Student: What is the target, and where does the binder sit?

Tutor: It is an N-acetyltransferase from Alcaligenaceae, possibly just one domain of the protein. The site combines strands near its N-terminus with a helical surface rich in aromatic residues. All structures and outcomes here are computed predictions, untested by experiment.

Student: The target sequence is: MLFTDDSVIGPWVCERVGGIWPQGRGKAIGRIRDGRIVGGILYEDFNGANVMCHIAGDGPHWLNKEFLWAIFHYPFEYLKATRMTAPVASVNGPCRKFVEHLGFVEECAMKDAHPQGDIIIYRMLATDCRWLELKNGKR

The starting design, an 85-residue minibinder, is: SNEEVSRQLIESLDAIIFIEQFAPDDPEKMRIAREAKVQQARLSERFDRDGSLSEADKEELRRILALLLRVAEEARREAEARRRQ

The predicted pose of the binder on its target:
């Protein structure tokens, strides 16, 4: 099932992506399965056009159609964001492959912005999001 | 239907998040969002456990969603008005 609790989801995601959860700074959607958090997304720093996000999952069953719809529906349909930005450590190959699979595209690299290398800036434009196109084929 | 229940549970969640993000200093809207969050979570847990909701629970979900959509729209209008100042 899906839920929102920033105080629970924030630390859970940040622990997995190597970040620090700033108290009261973001919003989150999480997924619970069998009494455990299996996935989560954090949204930060919406400026009227862009929202920053961090996505983490655990195990083979953390993504489903409902979770994918929910995580892209909020920023693109409620916030009316024109894009999402996902910063990913260059050394985090699994996360890079994952966000690329979702349709995020590498935009630039922030050189030496991570203790072990670069931060890769991924983008998803609202017009390129295929997870909104999968819901009933309506837009 | 169960597909409609799933959709309404997710839409309720989105509206709660929106209210909290755009009306954090409005005590009445925040109270509504917090109460709805508890109710939405209970309905979501029942749906996940049982694979369905009773007719009474479906009616409660529709009522909660209708309230949340009205409050979220008010929050949007007020946030837009503040931006113009």
């Amino acid at each position: 099932m899906l839920f929102t609790d920033d105080s629970v989801i924030g630390p859970w995601v940040c622990e997995r992506v190597g970040g620090i959860w700033p108290q009261g700074r973001g919003k989150a959607i999480g997924r619970i399965r069998d009494g455990r958090i299996v996935g989560g997304i954090l949204y930060e720093d919406f400026n009227g056009a862009n929202v920053m996000c961090h996505i983490a999952g655990d195990g083979p069953h953390w993504l489903n159609k409902e979770f994918l719809w929910a995580i892209f529906h909020y920023p693109f349909e409620y916030l009316k964001a024109t894009r999402m930005t996902a910063p990913v450590a260059s050394v985090n190959g699994p996360c890079r492959k994952f966000v690329e699979h979702l349709g995020f595209v590498e935009e630039c690299a922030m050189k030496d912005a991570h203790p072990q290398g670069d931060i890769i800036i991924y983008r998803m434009l609202a017009t390129d999001c295929r997870w909104l196109e999968l819901k009933n084929g309506k837009r | 239907s169960n597909e409609e229940v799933s959709r309404q549970l997710i839409e309720s969640l989105d509206a709660i998040i929106f209210i909290e993000q755009f009306a954090p200093d409005d005590p009445e809207k925040m109270r509504i969002a917090r109460e709805a969050k508890v109710q939405q979570a209970r309905l979501s847990e029942r749906f996940d456990r049982d694979g369905s909701l009773s007719e009474a629970d479906k009616e409660e979900l529709r009522r909660i969603l209708a309230l949340l959509l009205r409050v979220a729209e008010e929050a949007r209008r007020e946030a837009e008005a503040r931006r113009r100042q």

How does F to Y at binder position 18 fare?

Tutor: It is computed to be neutral, so the starting design remains the baseline, the best so far. F18, on the binder's first helix, lies against the target's Y74 and Y78. Tyrosine keeps that aromatic packing and also reaches L79, with no evident benefit.

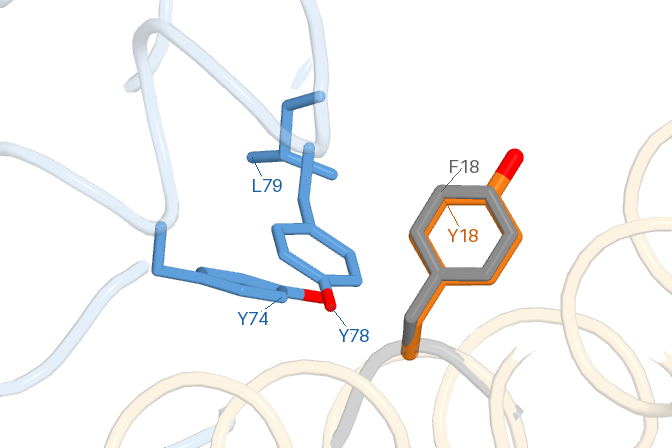
F to Y at position 18 beside target Y74, Y78 and L79, with the old side chain gray, the new one orange and target residues blue. The close-ups each come from a single predicted structure, whose polar contacts are dashed; the text goes by what most predictions agree on, which may be fewer bonds.

Student: What about I to M at position 17, on the same helix?

Tutor: This design is expected to be a much stronger binder and becomes the baseline. Isoleucine touches the target's T4, K27, I29 and Y74. Methionine keeps them all and adds Y43, while binder R7 picks up target L134. A longer, unbranched, flexible side chain probably fills this pocket more completely.

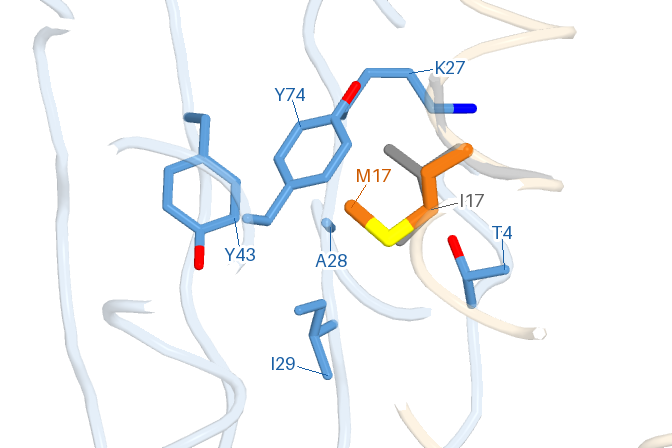
I to M at position 17, with target T4, K27, A28, I29, Y43 and Y74.

Student: And L to V at position 13?

Tutor: That is computed to be very unfavorable, and leucine stays. From the first helix, L13 rests on the target's L2, F3 and T4. The shorter valine loses L2, and contact with target M1 shifts from binder E45 to S44. Valine may leave a gap, and its branching near the backbone also suits a helix less well.

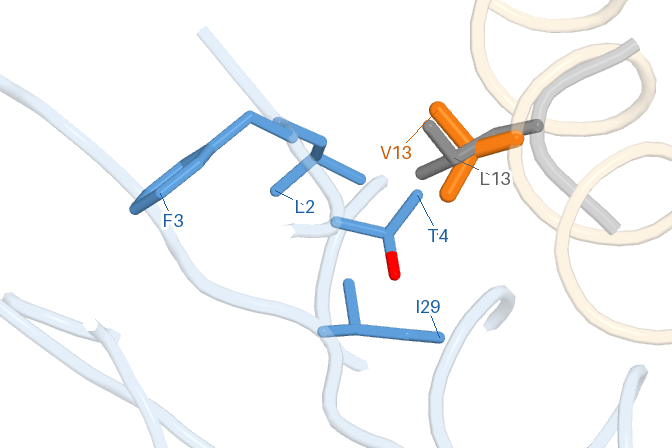
L to V at position 13, with target L2, F3, T4 and I29.

Student: Suppose the substitution is L to Q at position 13.

Tutor: A much weaker binder is expected, so the baseline holds. The prediction cannot place this design on the target reliably, which leaves no new contacts to read. A polar amide plausibly fits poorly where leucine covered the nonpolar L2 and F3.

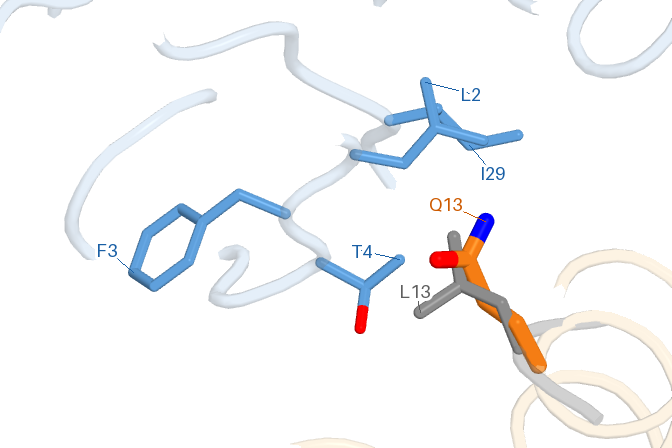
L to Q at position 13, with target L2, F3, T4 and I29.

Student: What does E to S at position 11 do?

Tutor: Predicted binding is essentially unchanged, and glutamate is retained. In this baseline, E11 on the first helix makes a backbone hydrogen bond with target Y78. Serine makes it too, as one would expect of a bond that doesn't use the binder's side chain.

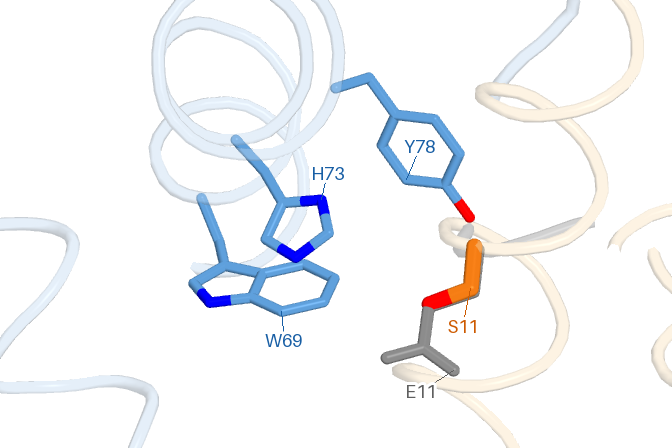
E to S at position 11, with target W69, H73 and Y78.

Student: How does the round with E to L at position 20 go?

Tutor: The substitution is computed to be highly unfavorable and is dropped. E20, also on the first helix, forms a salt bridge with target K27, although it sits near the similarly charged D6. Leucine only grazes K27, and the binder's R7 and E45 lose their contacts with L134 and M1. The salt bridge seems to be worth more than relief from the repulsion.

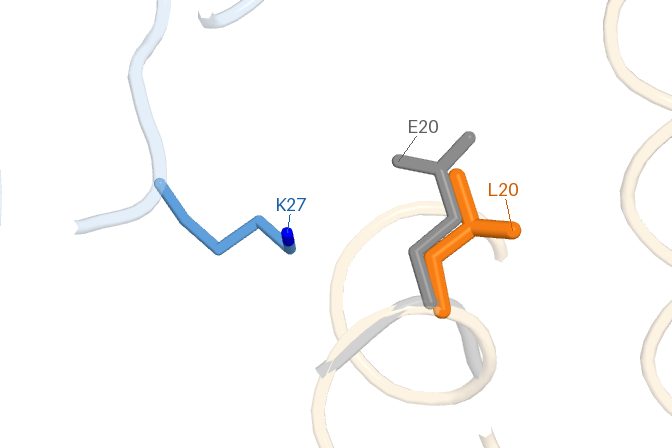
E to L at position 20, with target K27.

Student: What happens with D to N at position 14?

Tutor: The result is expected to be a stronger binder, and it becomes the baseline, carrying M17 along. D14, in the first helix, hydrogen bonds to target H73 and sits against Y74 and Y78. Asparagine keeps the tyrosine contacts but gives up that bond. Binder E11 now hydrogen bonds to H73 and Y78 and leans on W69. Removing a nearby negative charge may let E11 settle there, and a neutral amide may be easier to bury against the rings.

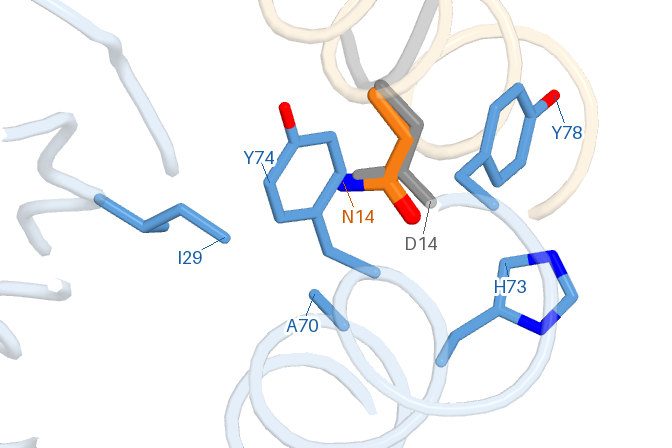
D to N at position 14, with target I29, A70, H73, Y74 and Y78.

Student: And F to W at position 22?

Tutor: Tryptophan is computed to be unfavorable, so phenylalanine stays. Both rings, at the far end of the first helix, meet the target's F46 and L79, but with tryptophan the backbone hydrogen bond between binder F18 and target Y74 disappears. The bulkier ring may nudge the helix out of position.

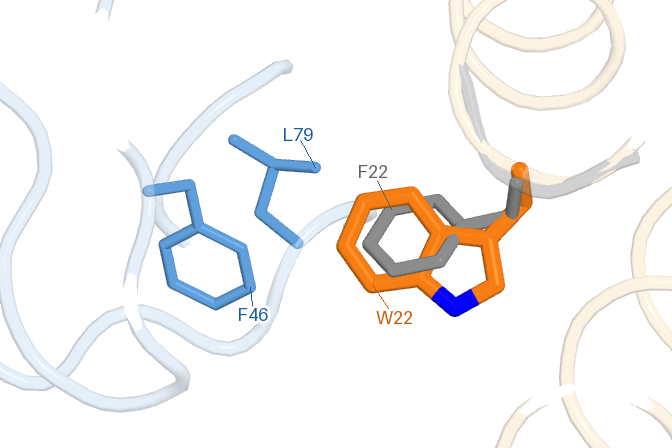
F to W at position 22, with target F46 and L79.

Student: On the second helix, what about E to Q at position 45?

Tutor: It is computed to make no real difference and is not carried forward. Glutamate only brushes target M1, whereas glutamine sits more fully against it. This contact at the target's very end appears to matter little.

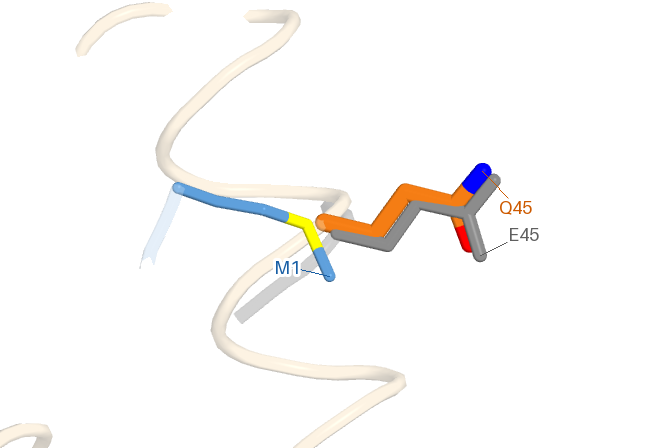
E to Q at position 45, with target M1.

Student: How about E to Q at position 11?

Tutor: Expect a weaker binder, which leaves E11 in place. Glutamine keeps the W69 contact and the backbone bond with Y78, but loses touch with H73 and drops the side-chain bond to Y78. Serine was tolerated here while position 14 was still aspartate. With N14, the carboxylate has hydrogen bonds of its own, which probably explains why replacing it now carries a cost.

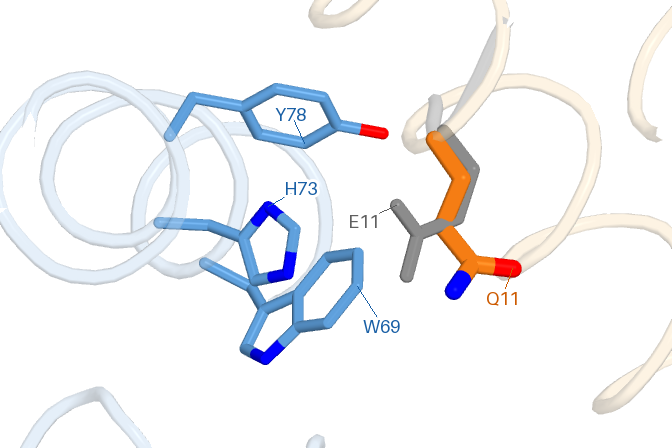
E to Q at position 11, with target W69, H73 and Y78.

Student: What comes of E to F at position 20?

Tutor: This is computed to be unfavorable, and the baseline stands. Like leucine, phenylalanine gives up the salt bridge and hardly reaches K27. Binder K37 gains a hydrogen bond to the backbone of target T4, apparently too little to compensate. Both nonpolar replacements point to the value of the charge pair.

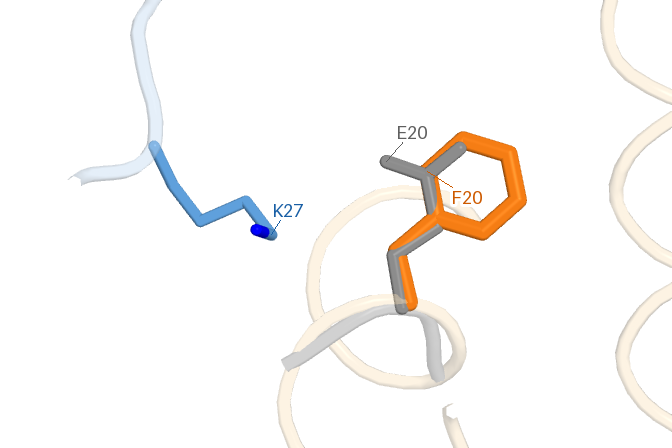
E to F at position 20, with target K27.

Student: And I to V at position 10?

Tutor: The design is expected to bind about as well, so isoleucine is kept. I10, in the first helix, touches the target's L2, E66, W69 and A70. Valine loses L2, while binder S6 gains a hydrogen bond to E66. The two effects may cancel, and shortening is better tolerated here than at position 13.

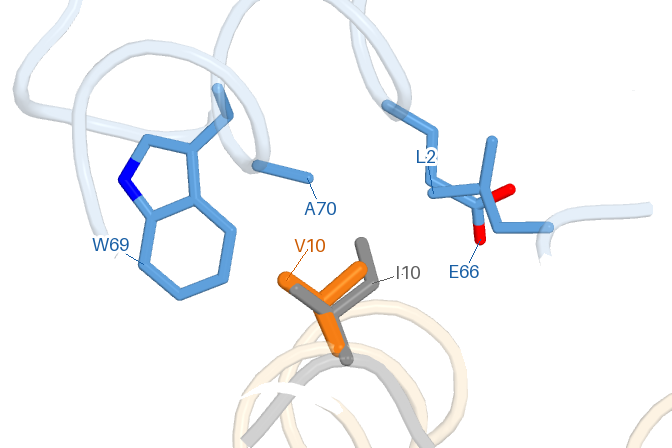
I to V at position 10, with target L2, E66, W69 and A70.

Student: What if position 17 goes from M to I, now that N14 is present?

Tutor: A weaker binder is expected, and methionine stays. Isoleucine loses target Y43 and the backbone hydrogen bond with Y74. Binder E11 also loses its side-chain bonds to H73 and Y78, though N14 gains one to the backbone of A70. Methionine is thus preferred with either residue at position 14, perhaps because it helps seat the whole helix.

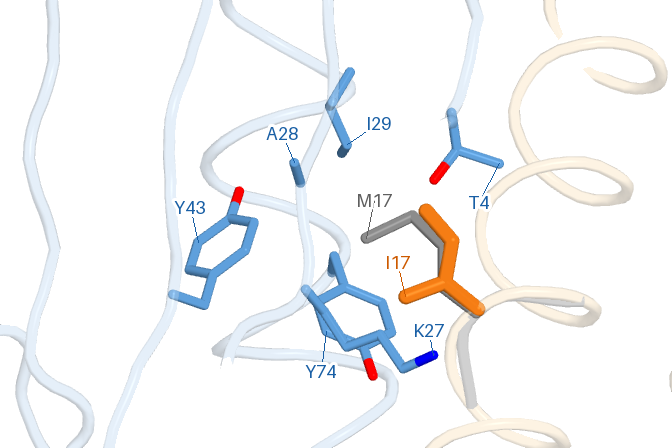
M to I at position 17, with target T4, K27, A28, I29, Y43 and Y74.

Student: How does L to M at position 13 compare?

Tutor: It is computed to be neutral, so the baseline keeps leucine. Methionine preserves the contacts with L2, F3 and T4 and extends to I29, while binder S44 meets target M1. Taken with valine and glutamine, this suggests that the position needs both length and nonpolar character, with no gain from reaching farther than leucine.

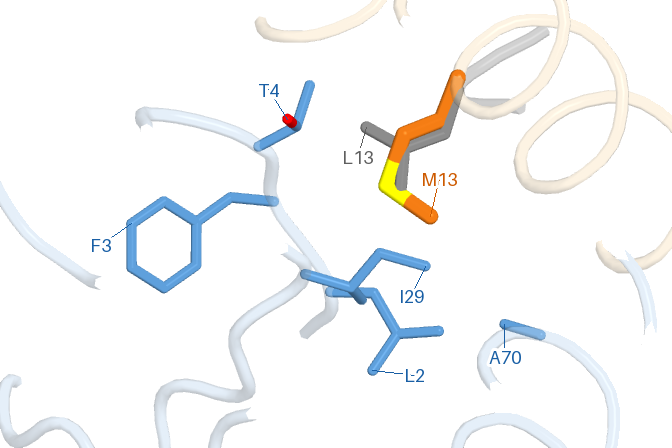
L to M at position 13, with target L2, F3, T4, I29 and A70.

Student: What about Q to N at position 21?

Tutor: That substitution is computed to be unfavorable and is set aside. Q21, on the first helix, lies along target K27 and hydrogen bonds to Y74. Asparagine keeps K27 but, one carbon shorter, seems unable to reach Y74. The backbone bond from binder F18 to Y74 goes as well.

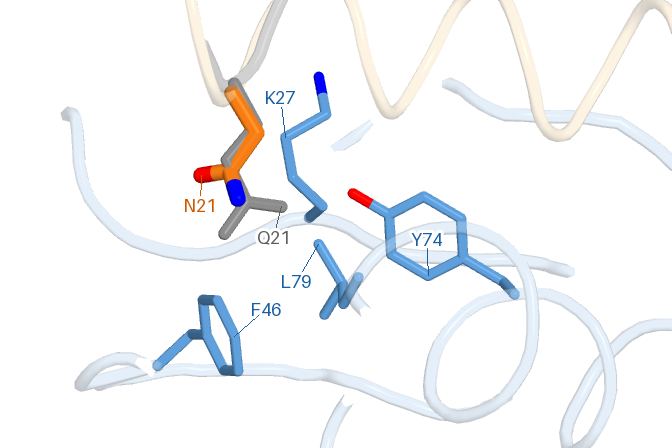
Q to N at position 21, with target K27, F46, Y74 and L79.

Student: And Q to Y at position 21?

Tutor: Here a weaker binder is expected, so glutamine remains. Tyrosine keeps K27 and adds target F46, but makes no hydrogen bond to Y74, and the backbone bonds linking binder M17 and F18 to Y74 vanish. Both replacements disturb the bonding around Y74, which glutamine probably helps to organize.

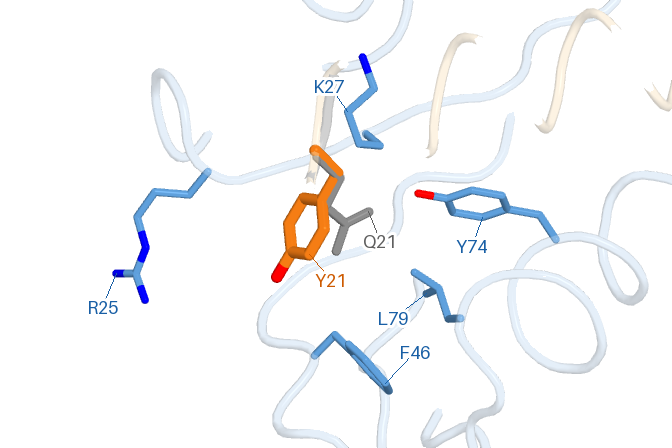
Q to Y at position 21, with target R25, K27, F46, Y74 and L79.

Student: Which design comes out best overall?

Tutor: The one with I to M at position 17 and D to N at position 14. It is expected to be a much stronger binder than the starting design, and its interface is predicted with confidence.

Its sequence is: SNEEVSRQLIESLNAIMFIEQFAPDDPEKMRIAREAKVQQARLSERFDRDGSLSEADKEELRRILALLLRVAEEARREAEARRRQ

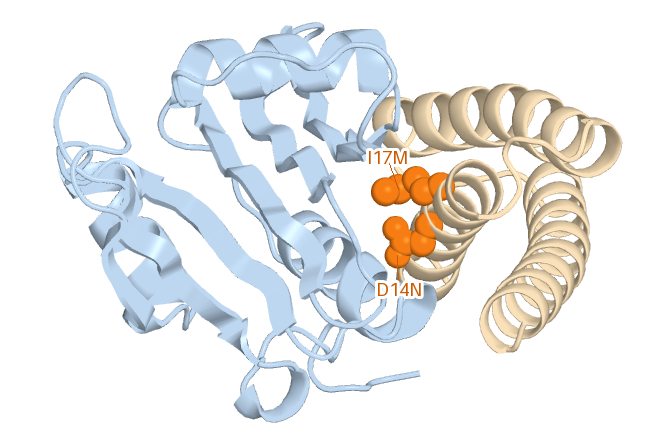
The whole final complex, with the target pale blue, the binder pale orange and the side chains that differ from the start as orange spheres.

Student: So what does this target want from a binder?

Tutor: The predictions favor an interface carried mainly by the first helix. Its nonpolar core needs methionine at position 17, reaching target Y43, and leucine or methionine at 13, covering L2, F3 and T4. Position 10 accepts isoleucine or valine, 18 takes phenylalanine or tyrosine, and 22 prefers phenylalanine against F46 and L79.

Around that core, they favor specific polar partners: neutral asparagine at 14 together with glutamate at 11 for H73 and Y78, glutamate at 20 for K27, and glutamine at 21 for Y74.

They argue against a short or polar residue at 13, isoleucine at 17, a nonpolar residue at 20, a shorter amide or tyrosine at 21, and tryptophan at 22. Extra contacts alone, as at 13, 18 and 45, bring no predicted gain.